Student: The target is an acyl-CoA dehydrogenase from Burkholderiales, possibly just one domain of it: MPHKRFTTLEQDQLEWISRFADRLRLEQPAFADENRSHEANEIARSLWEQPDWRVLDPHAAAERWIEQQAAH

The starting minibinder is: SREEFERAMRFFATAWDFILGAERAARENGSSSGASKEELEAILKEMLKTFNFFRKNGVKSKALLRRFGRLMRHAERLIAAA

This is the structural model for those sequences.
């Protein structure tokens, strides 16, 4: 059994990434493609490393990210 | 108030970043923490105040409150190891 299962921060990261990516794929058809679905996870992983993003509810973070892309 | 909520969120973002850095430093050094016990205790004390603020002000996401609670527990573990 891996000891990493006991680190609360890694569990938080995995759950956050999953929920962010799910919402991004739901709202952005380009990320719903199976060949590109990993891109949503990569975006989420990068954002989770940033304090101001990490603290947000992941669905709200996905909505904010989408808004920022549209506005540039 | 909205201002109080935003301040609390930014504090938790800062506290999270501090604890994450302490955890990563501890992993590099084995059992020793990357932050002093006193620093971790001070941060944890402020986190408890902030957590109670979120509960009082009706944070609807139980998942978010659970995330903050888990972080505070992790800080307690780092203190025990320091």
């Amino acid at each position: 059994m891996p000891h990493k299962r006991f680190t609360t921060l890694e569990q938080d990261q995995l759950e956050w990434i999953s929920r962010f990516a799910d919402r991004l794929r739901l709202e952005q058809p380009a990320f719903a493609d199976e060949n590109r679905s990993h891109e949503a996870n990569e975006i989420a992983r990068s954002l989770w490393e940033q304090p101001d993003w990490r603290v947000l509810d992941p669905h709200a973070a996905a909505e904010r990210w989408i808004e920022q892309q549209a506005a540039h | 108030s909205r201002e109080e909520f935003e301040r609390a969120m930014r504090f938790f973002a800062t506290a999270w970043d501090f604890i994450l850095g302490a955890e990563r430093a501890a992993r590099e050094n084995g059992s020793s923490s990357g932050a002093s016990k006193e620093e971790l205790e001070a941060i944890l004390k402020e986190m408890l105040k902030t957590f109670n603020f979120f509960r009082k002000n009706g944070v609807k996401s139980k998942a978010l409150l659970r995330r903050f609670g888990r972080l505070m527990r992790h800080a307690e573990r780092l203190i025990a190891a320091a």

Tutor: Every structure and binding effect here is a computer prediction rather than a measurement.

Student: Would the binder replacement Arg70→His be a gain or a loss for binding to the target?

Tutor: A large predicted loss. Arg70, on the binder's third helix, rests against target Thr8 and forms a salt bridge with target Glu15. With histidine, the binder has no reliable modelled placement. Histidine is shorter and mostly neutral, so it probably cannot supply the reach and charge this acidic patch favors. The starting design remains the incumbent, our best so far.

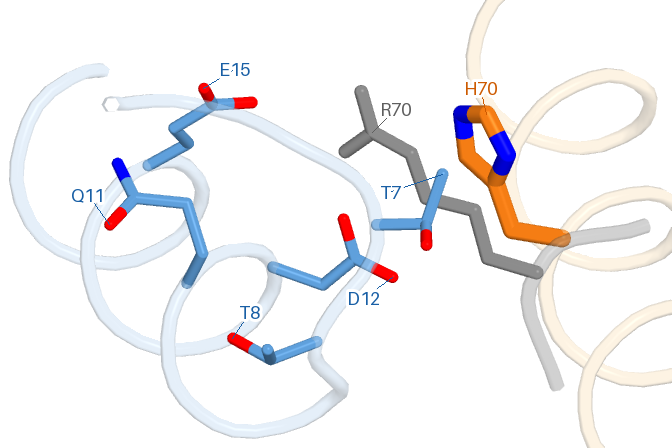
Binder Arg70→His near target Thr8, Asp12 and Glu15, with the old side chain gray, the new one orange and target residues blue. In every panel, a dashed line is a polar contact in that particular model; the description keeps to bonds found in a majority of the models.

Student: How would you characterise the impact of Arg27→Glu, Arg67→Gln and His74→Met on the bound state?

Tutor: The bound state is predicted to be greatly destabilised, so we keep the incumbent. Binder Arg27, on the first helix, hydrogen-bonds to target Thr7 and pairs with Glu10, which glutamate would repel. Binder Arg67, on the third, pairs with target Asp12, touches target Trp16 and hydrogen-bonds to the backbone of Arg54 and Leu56. Binder His74 lies against target Leu9. Losing two salt bridges could explain why no clear pose emerges, but the blame cannot be divided.

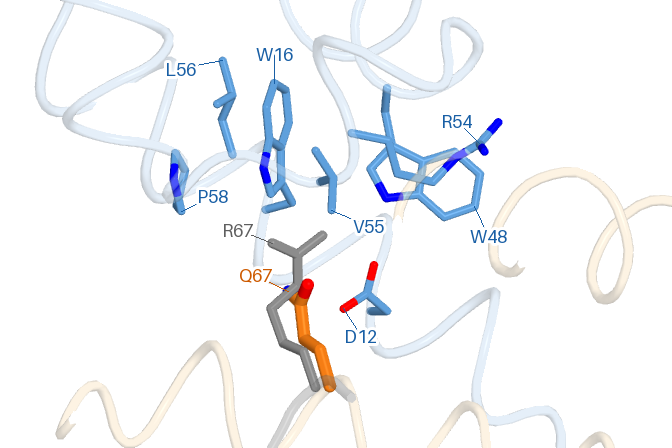
Binder Arg67→Gln laid onto the earlier pose, near target Asp12, Trp16, Arg54 and Leu56.

Student: Would Trp16→Ala, Leu20→Ser and Leu65→Phe be considered an affinity-maturing step?

Tutor: No, predicted affinity erodes severely, and the step is discarded. On the binder's first helix, Trp16 leans on target Asp12 and Arg54, while Leu20 covers target Leu9 and Trp48. Binder Leu65 has no lasting target contact. Shrinking two neighbouring hydrophobic side chains plausibly hollows out the interface, though the variant's position is too uncertain to tell.

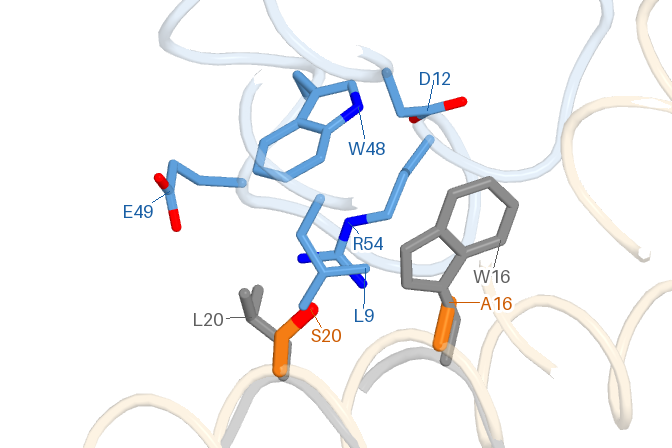
Binder Trp16→Ala and Leu20→Ser laid onto the earlier pose, near target Leu9, Asp12, Trp48 and Arg54.

Student: I'm worried Ile19→Lys might wreck binding. Should I be?

Tutor: Yes, binding is predicted to worsen sharply, with no dependable pose, so isoleucine stays. Binder Ile19 only grazes target Leu9, which hardly explains so large an effect. Perhaps it helps hold the binder's helices together, a job that suits a charged lysine poorly.

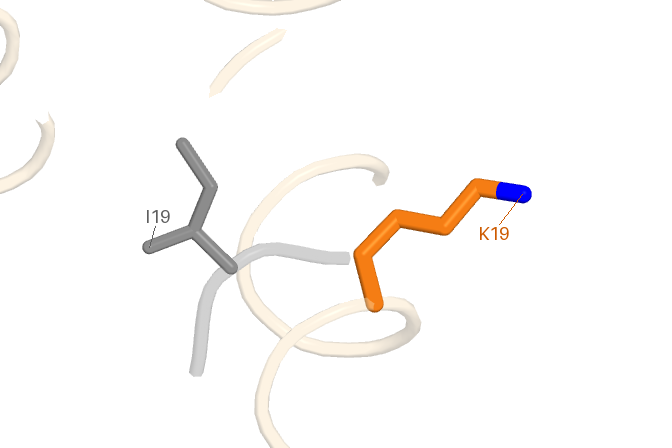
Binder Ile19→Lys laid onto the earlier pose, with no target residue close enough to draw.

Student: Could you give me your verdict on Ala63→Ser with Gly69→Arg: a help, a hindrance, or neither?

Tutor: A predicted help, and this becomes the incumbent. Both lie on the binder's third helix. Ala63 just brushes target Arg19, whereas serine's hydroxyl hydrogen-bonds to it. Position 69 makes no steady target contact either way, but arginine favors a helix more than glycine does. Either replacement could be responsible, and the gain comes despite binder Arg66 now sitting near the like charge of target Arg19.

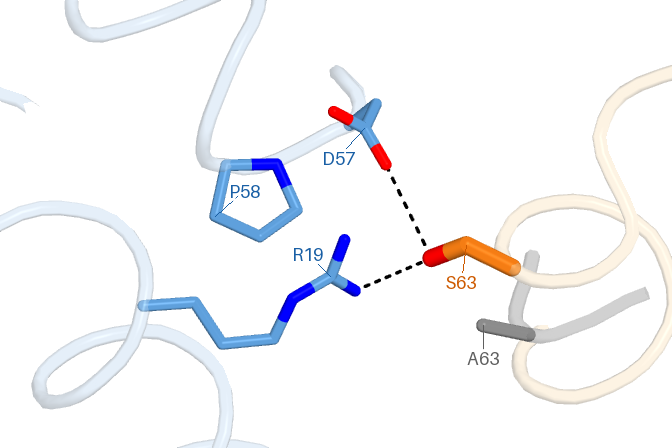
Binder Ala63→Ser near target Arg19, Asp57 and Pro58.

Student: Tell me whether Arg24→Leu with Arg70→Lys affects how the binder binds the target.

Tutor: It seems to: predicted binding weakens drastically, and the incumbent stands. Binder Arg24, on the first helix, has a salt bridge to target Glu49 that leucine cannot make. Lysine keeps the charge Arg70 offers target Glu15, but is shorter and has fewer hydrogen-bond donors. With two replacements and no trustworthy pose, we cannot say whether lysine alone would do.

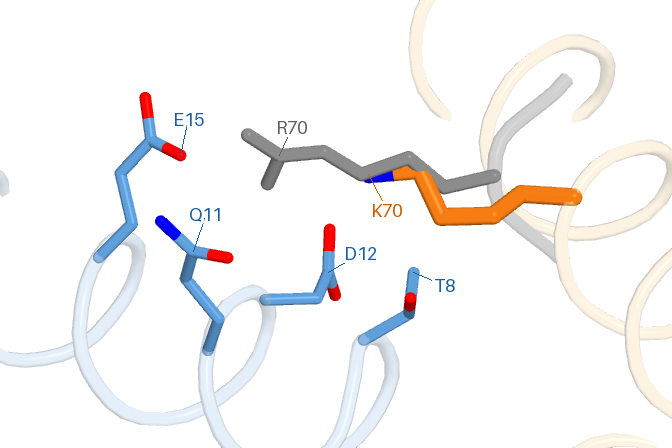
Binder Arg70→Lys near target Thr8, Asp12 and Glu15.

Student: Would Leu20→Ser by itself be a gain or a loss?

Tutor: A predicted loss, so leucine stays. In the incumbent, binder Leu20 sits against target Trp48, while serine only skims target Leu9. Along the same helix, binder Ala13, Asp17 and Glu23 lose their packing with target Val55, Pro51 and Leu9 respectively. Binder Arg70 gains a salt bridge to target Asp12, apparently too little to compensate. In this pose, leucine's nonpolar bulk seems to help seat the first helix.

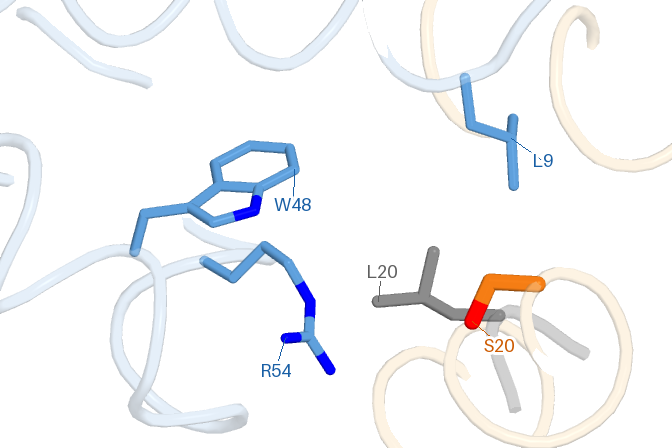
Binder Leu20→Ser near target Leu9, Trp48 and Arg54.

Student: What is the impact of Glu23→Ser and Arg67→Val on the bound state?

Tutor: It is strongly destabilised in the prediction, and neither replacement is kept. Binder Glu23 lies against target Leu9, which serine may be too short to reach. Valine cannot reproduce binder Arg67's salt bridge to target Asp12 or its hydrogen bonds to the backbone of target Arg54 and Leu56. Again a step that removes Arg67 leaves the pose unresolved, although Glu23→Ser may contribute.

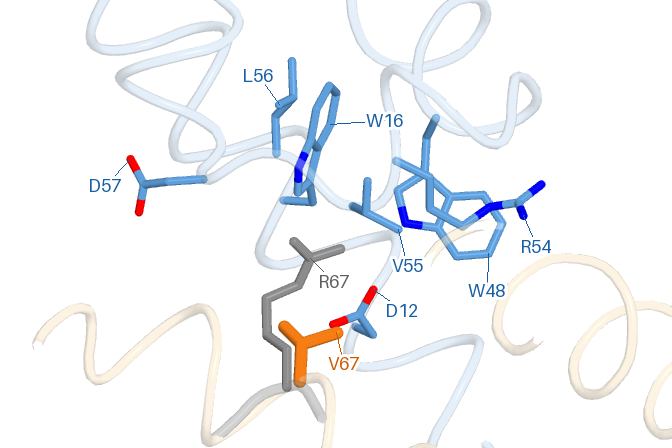
Binder Arg67→Val laid onto the earlier pose, near target Asp12, Trp16, Arg54 and Leu56.

Student: Would Glu6→Arg count as affinity-maturing?

Tutor: No, predicted affinity stays about flat, so the incumbent is unchanged. Neither side chain, early in the binder's first helix, makes steady contact with the target. The reversed charge presumably has no partner to act on in this pose.

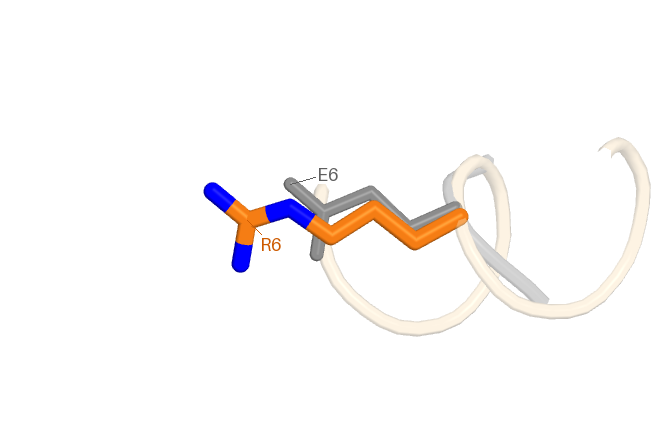
Binder Glu6→Arg, with no target residue close enough to draw.

Student: Should I worry that Ala13→Asn, Leu20→Val and Arg66→Leu might wreck binding?

Tutor: Yes, to a degree: binding is predicted to worsen, and we keep the incumbent. Binder Ala13 nestles against target Pro51 and Val55; asparagine keeps Pro51 and hydrogen-bonds to target Arg54 and the Glu49 backbone. Binder position 20 trades target Trp48 for Leu9 and Glu10. Leu66 sheds the repulsion from target Arg19, but also a salt bridge to target Glu15.

The pose shifts too. Binder Trp16 moves from target Arg54 toward Leu9, binder Arg10 and Phe12 gain packing, and binder Asp17 and Glu23 lose some. New hydrogen bonds evidently do not guarantee a better design.

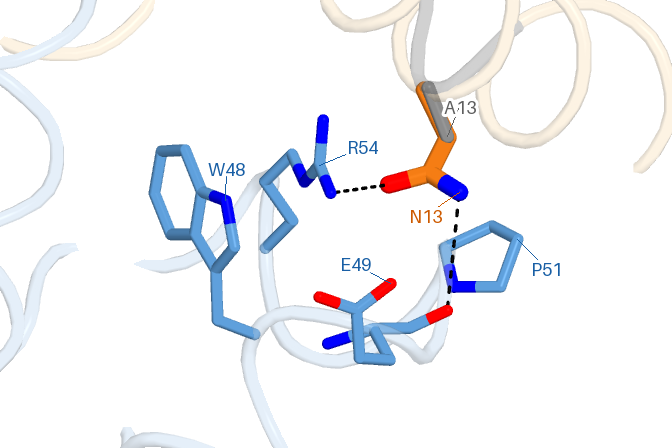
Binder Ala13→Asn near target Trp48, Glu49, Pro51 and Arg54, with the old binder laid onto the new pose.

Student: What is your verdict on Met9→Ala: help, hindrance, or neither?

Tutor: A help, by prediction, giving a new incumbent. Binder Met9 touches target Val55, yet the smaller alanine touches both Val55 and Pro51. Removing bulk seems to let the first helix settle differently. Binder Arg10 now meets target Pro51 and binder Phe12 meets target Arg54, while binder Ala13, Trp16 and Asp17 give up packing with target Val55, Arg54 and Pro51 respectively. The shift also brings binder Glu6 near the like charge of target Asp52.

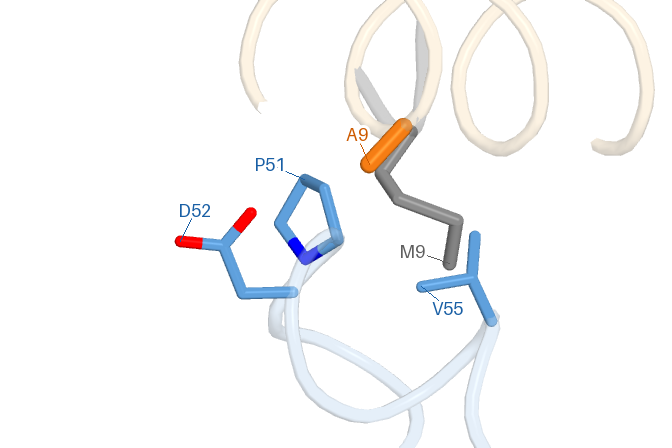
Binder Met9→Ala near target Pro51, Asp52 and Val55, with the old binder laid onto the new pose.

Student: Tell me whether Phe12→Ile, Ala13→Asn and Phe54→Ser affect binding.

Tutor: They seem to: modelled binding weakens greatly, with no convincing placement, so they are dropped. Binder Phe12 covers target Arg54 and Val55, and isoleucine lacks its broad ring. Binder Ala13 fits against target Pro51 and Arg54, with a backbone hydrogen bond to the latter, so asparagine may crowd it. Binder Phe54, on the second helix, scarcely reaches target Val55 but may support the fold. Any of these could matter.

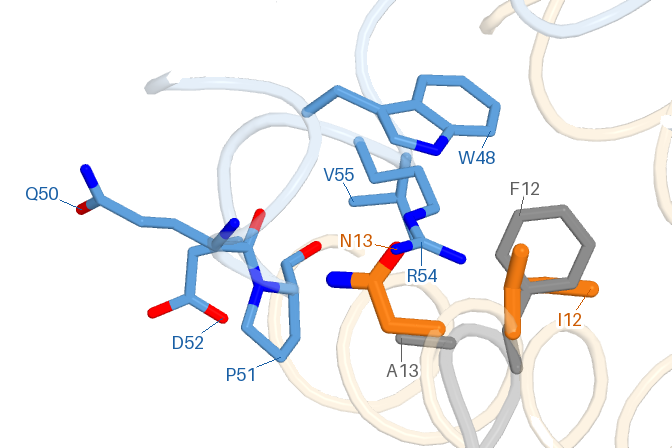
Binder Ala13→Asn and Phe12→Ile laid onto the earlier pose, near target Pro51, Arg54 and Val55.

Student: Would Trp16→Ala, Met72→Ile and Glu76→Lys be a gain or a loss?

Tutor: A heavy predicted loss, leaving the pose uncertain and the incumbent in place. Binder Trp16 now spans target Leu9, Asp12 and Trp48, far more surface than alanine could cover. Positions 72 and 76, on the binder's third helix, have no steady hold on the target. The missing tryptophan is my main suspect, though this step does not isolate it.

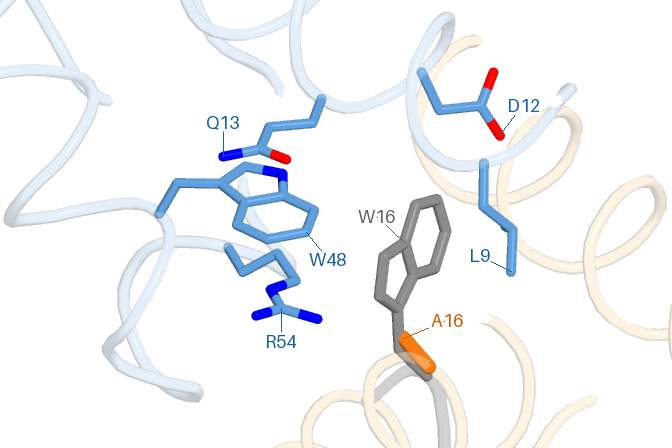
Binder Trp16→Ala near target Leu9, Asp12, Gln13, Trp48 and Arg54.

Student: How would you characterise the impact of Glu76→Lys alone?

Tutor: The modelled bound state is essentially unaltered, and the incumbent keeps glutamate. Neither side chain engages the target consistently. That suggests the previous loss comes from Trp16→Ala, Met72→Ile or the combination.

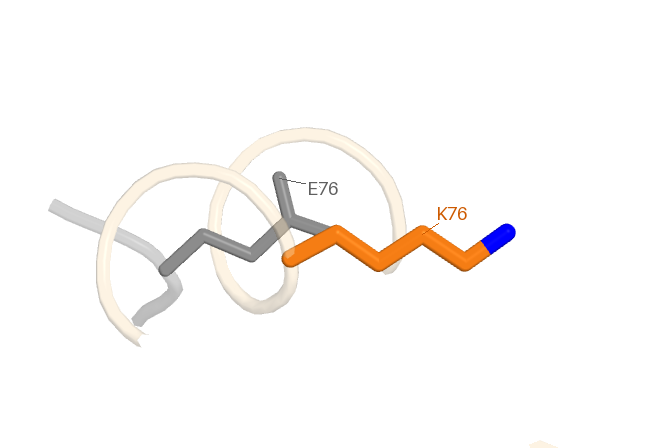
Binder Glu76→Lys, with no target residue close enough to draw.

Student: Would Arg24→Leu, Arg67→Lys and Arg70→Gln mature affinity?

Tutor: No, predicted affinity erodes badly, so all three arginines stay. In the incumbent, binder Arg24 pairs with target Glu10, Arg67 hydrogen-bonds to the backbone of target Arg54 and Leu56, and Arg70 touches target Thr7 and pairs with Asp12. Leucine and glutamine forfeit the salt bridges, and lysine's single amine may not bridge two backbone groups. Together those losses could explain why no stable placement is found.

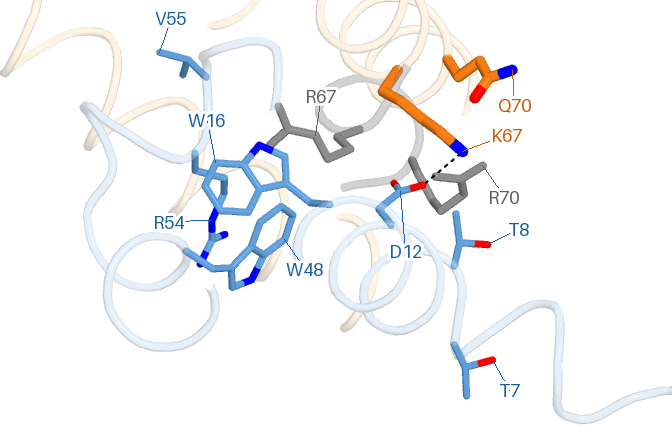
Binder Arg67→Lys and Arg70→Gln near target Thr7, Asp12, Arg54 and Val55.

Student: I'm worried Glu6→Arg, Leu20→Ser and His74→Val might wreck binding. Should I be?

Tutor: No, they are predicted to enhance it, and this becomes the incumbent. Binder Arg6 turns the repulsion from target Asp52 into a salt bridge. Binder Ser20 keeps leucine's contact with target Leu9 but loses Glu10. Binder Val74 still lies against target Thr8 and Leu9, without histidine's hydrogen bond to the Thr7 backbone. Binder Glu23 gains hydrogen bonds to target Thr7 and the Thr8 backbone, while binder Arg70 leaves Thr7.

On their own, before Met9→Ala, Glu6→Arg is neutral and Leu20→Ser unfavorable. The shifted pose may explain the difference, since position 6 now has a partner and position 20 has already left target Trp48. Still, no single replacement can take the credit.

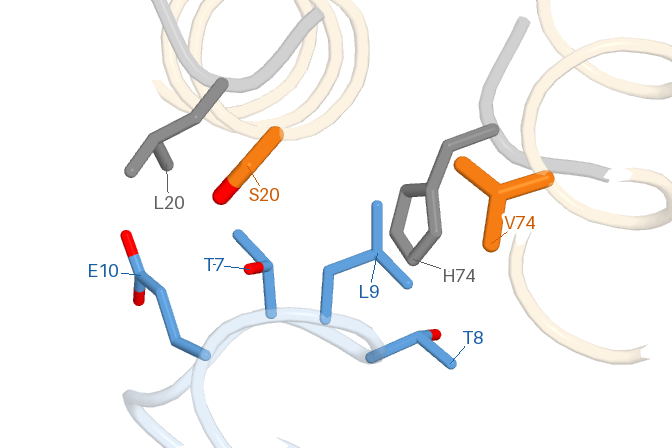
Binder His74→Val and Leu20→Ser near target Thr7, Thr8, Leu9 and Glu10.

Student: Which design is best overall?

Tutor: That one, carrying Glu6→Arg, Met9→Ala, Leu20→Ser, Ala63→Ser, Gly69→Arg and His74→Val. It is predicted to bind far better than the start, with a confidently modelled interface: SREEFRRAARFFATAWDFISGAERAARENGSSSGASKEELEAILKEMLKTFNFFRKNGVKSKSLLRRFRRLMRVAERLIAAA

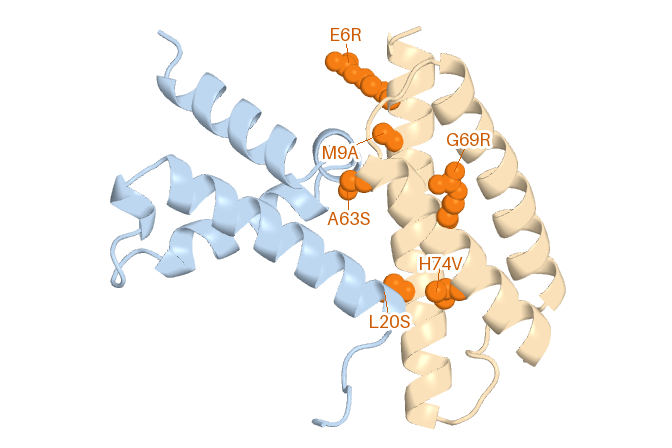
The whole final complex, with the target pale blue, the binder pale orange and side chains that differ from the start as orange spheres.

Student: What does this target want from a binder?

Tutor: The predictions favor close packing by the first and third helices, edged with arginines. Around target Pro51, Arg54 and Val55, they favor small residues at binder positions 9 and 13, beside aromatic Phe12. Target Leu9 is surrounded by binder Trp16, which also reaches target Trp48, and by nonpolar Ile19, Leu71 and Val74.

Binder Arg6, Arg24 and Arg70 meet target Asp52, Glu10 and Asp12 respectively, and binder Arg67 grips the backbone of target Arg54 and Leu56. Binder Asp17 pairs with target Arg54, while binder Glu23 hydrogen-bonds to target Thr7 and Thr8.

The clearest things to avoid are histidine at binder position 70, lysine at 19 and methionine's bulk at 9. Shrinking Trp16 or Phe12, or replacing Arg24 or Arg67, also looks risky, though that evidence comes from combined replacements. At positions 6 and 20, the favored side chain appears to depend on the pose and the accompanying replacements.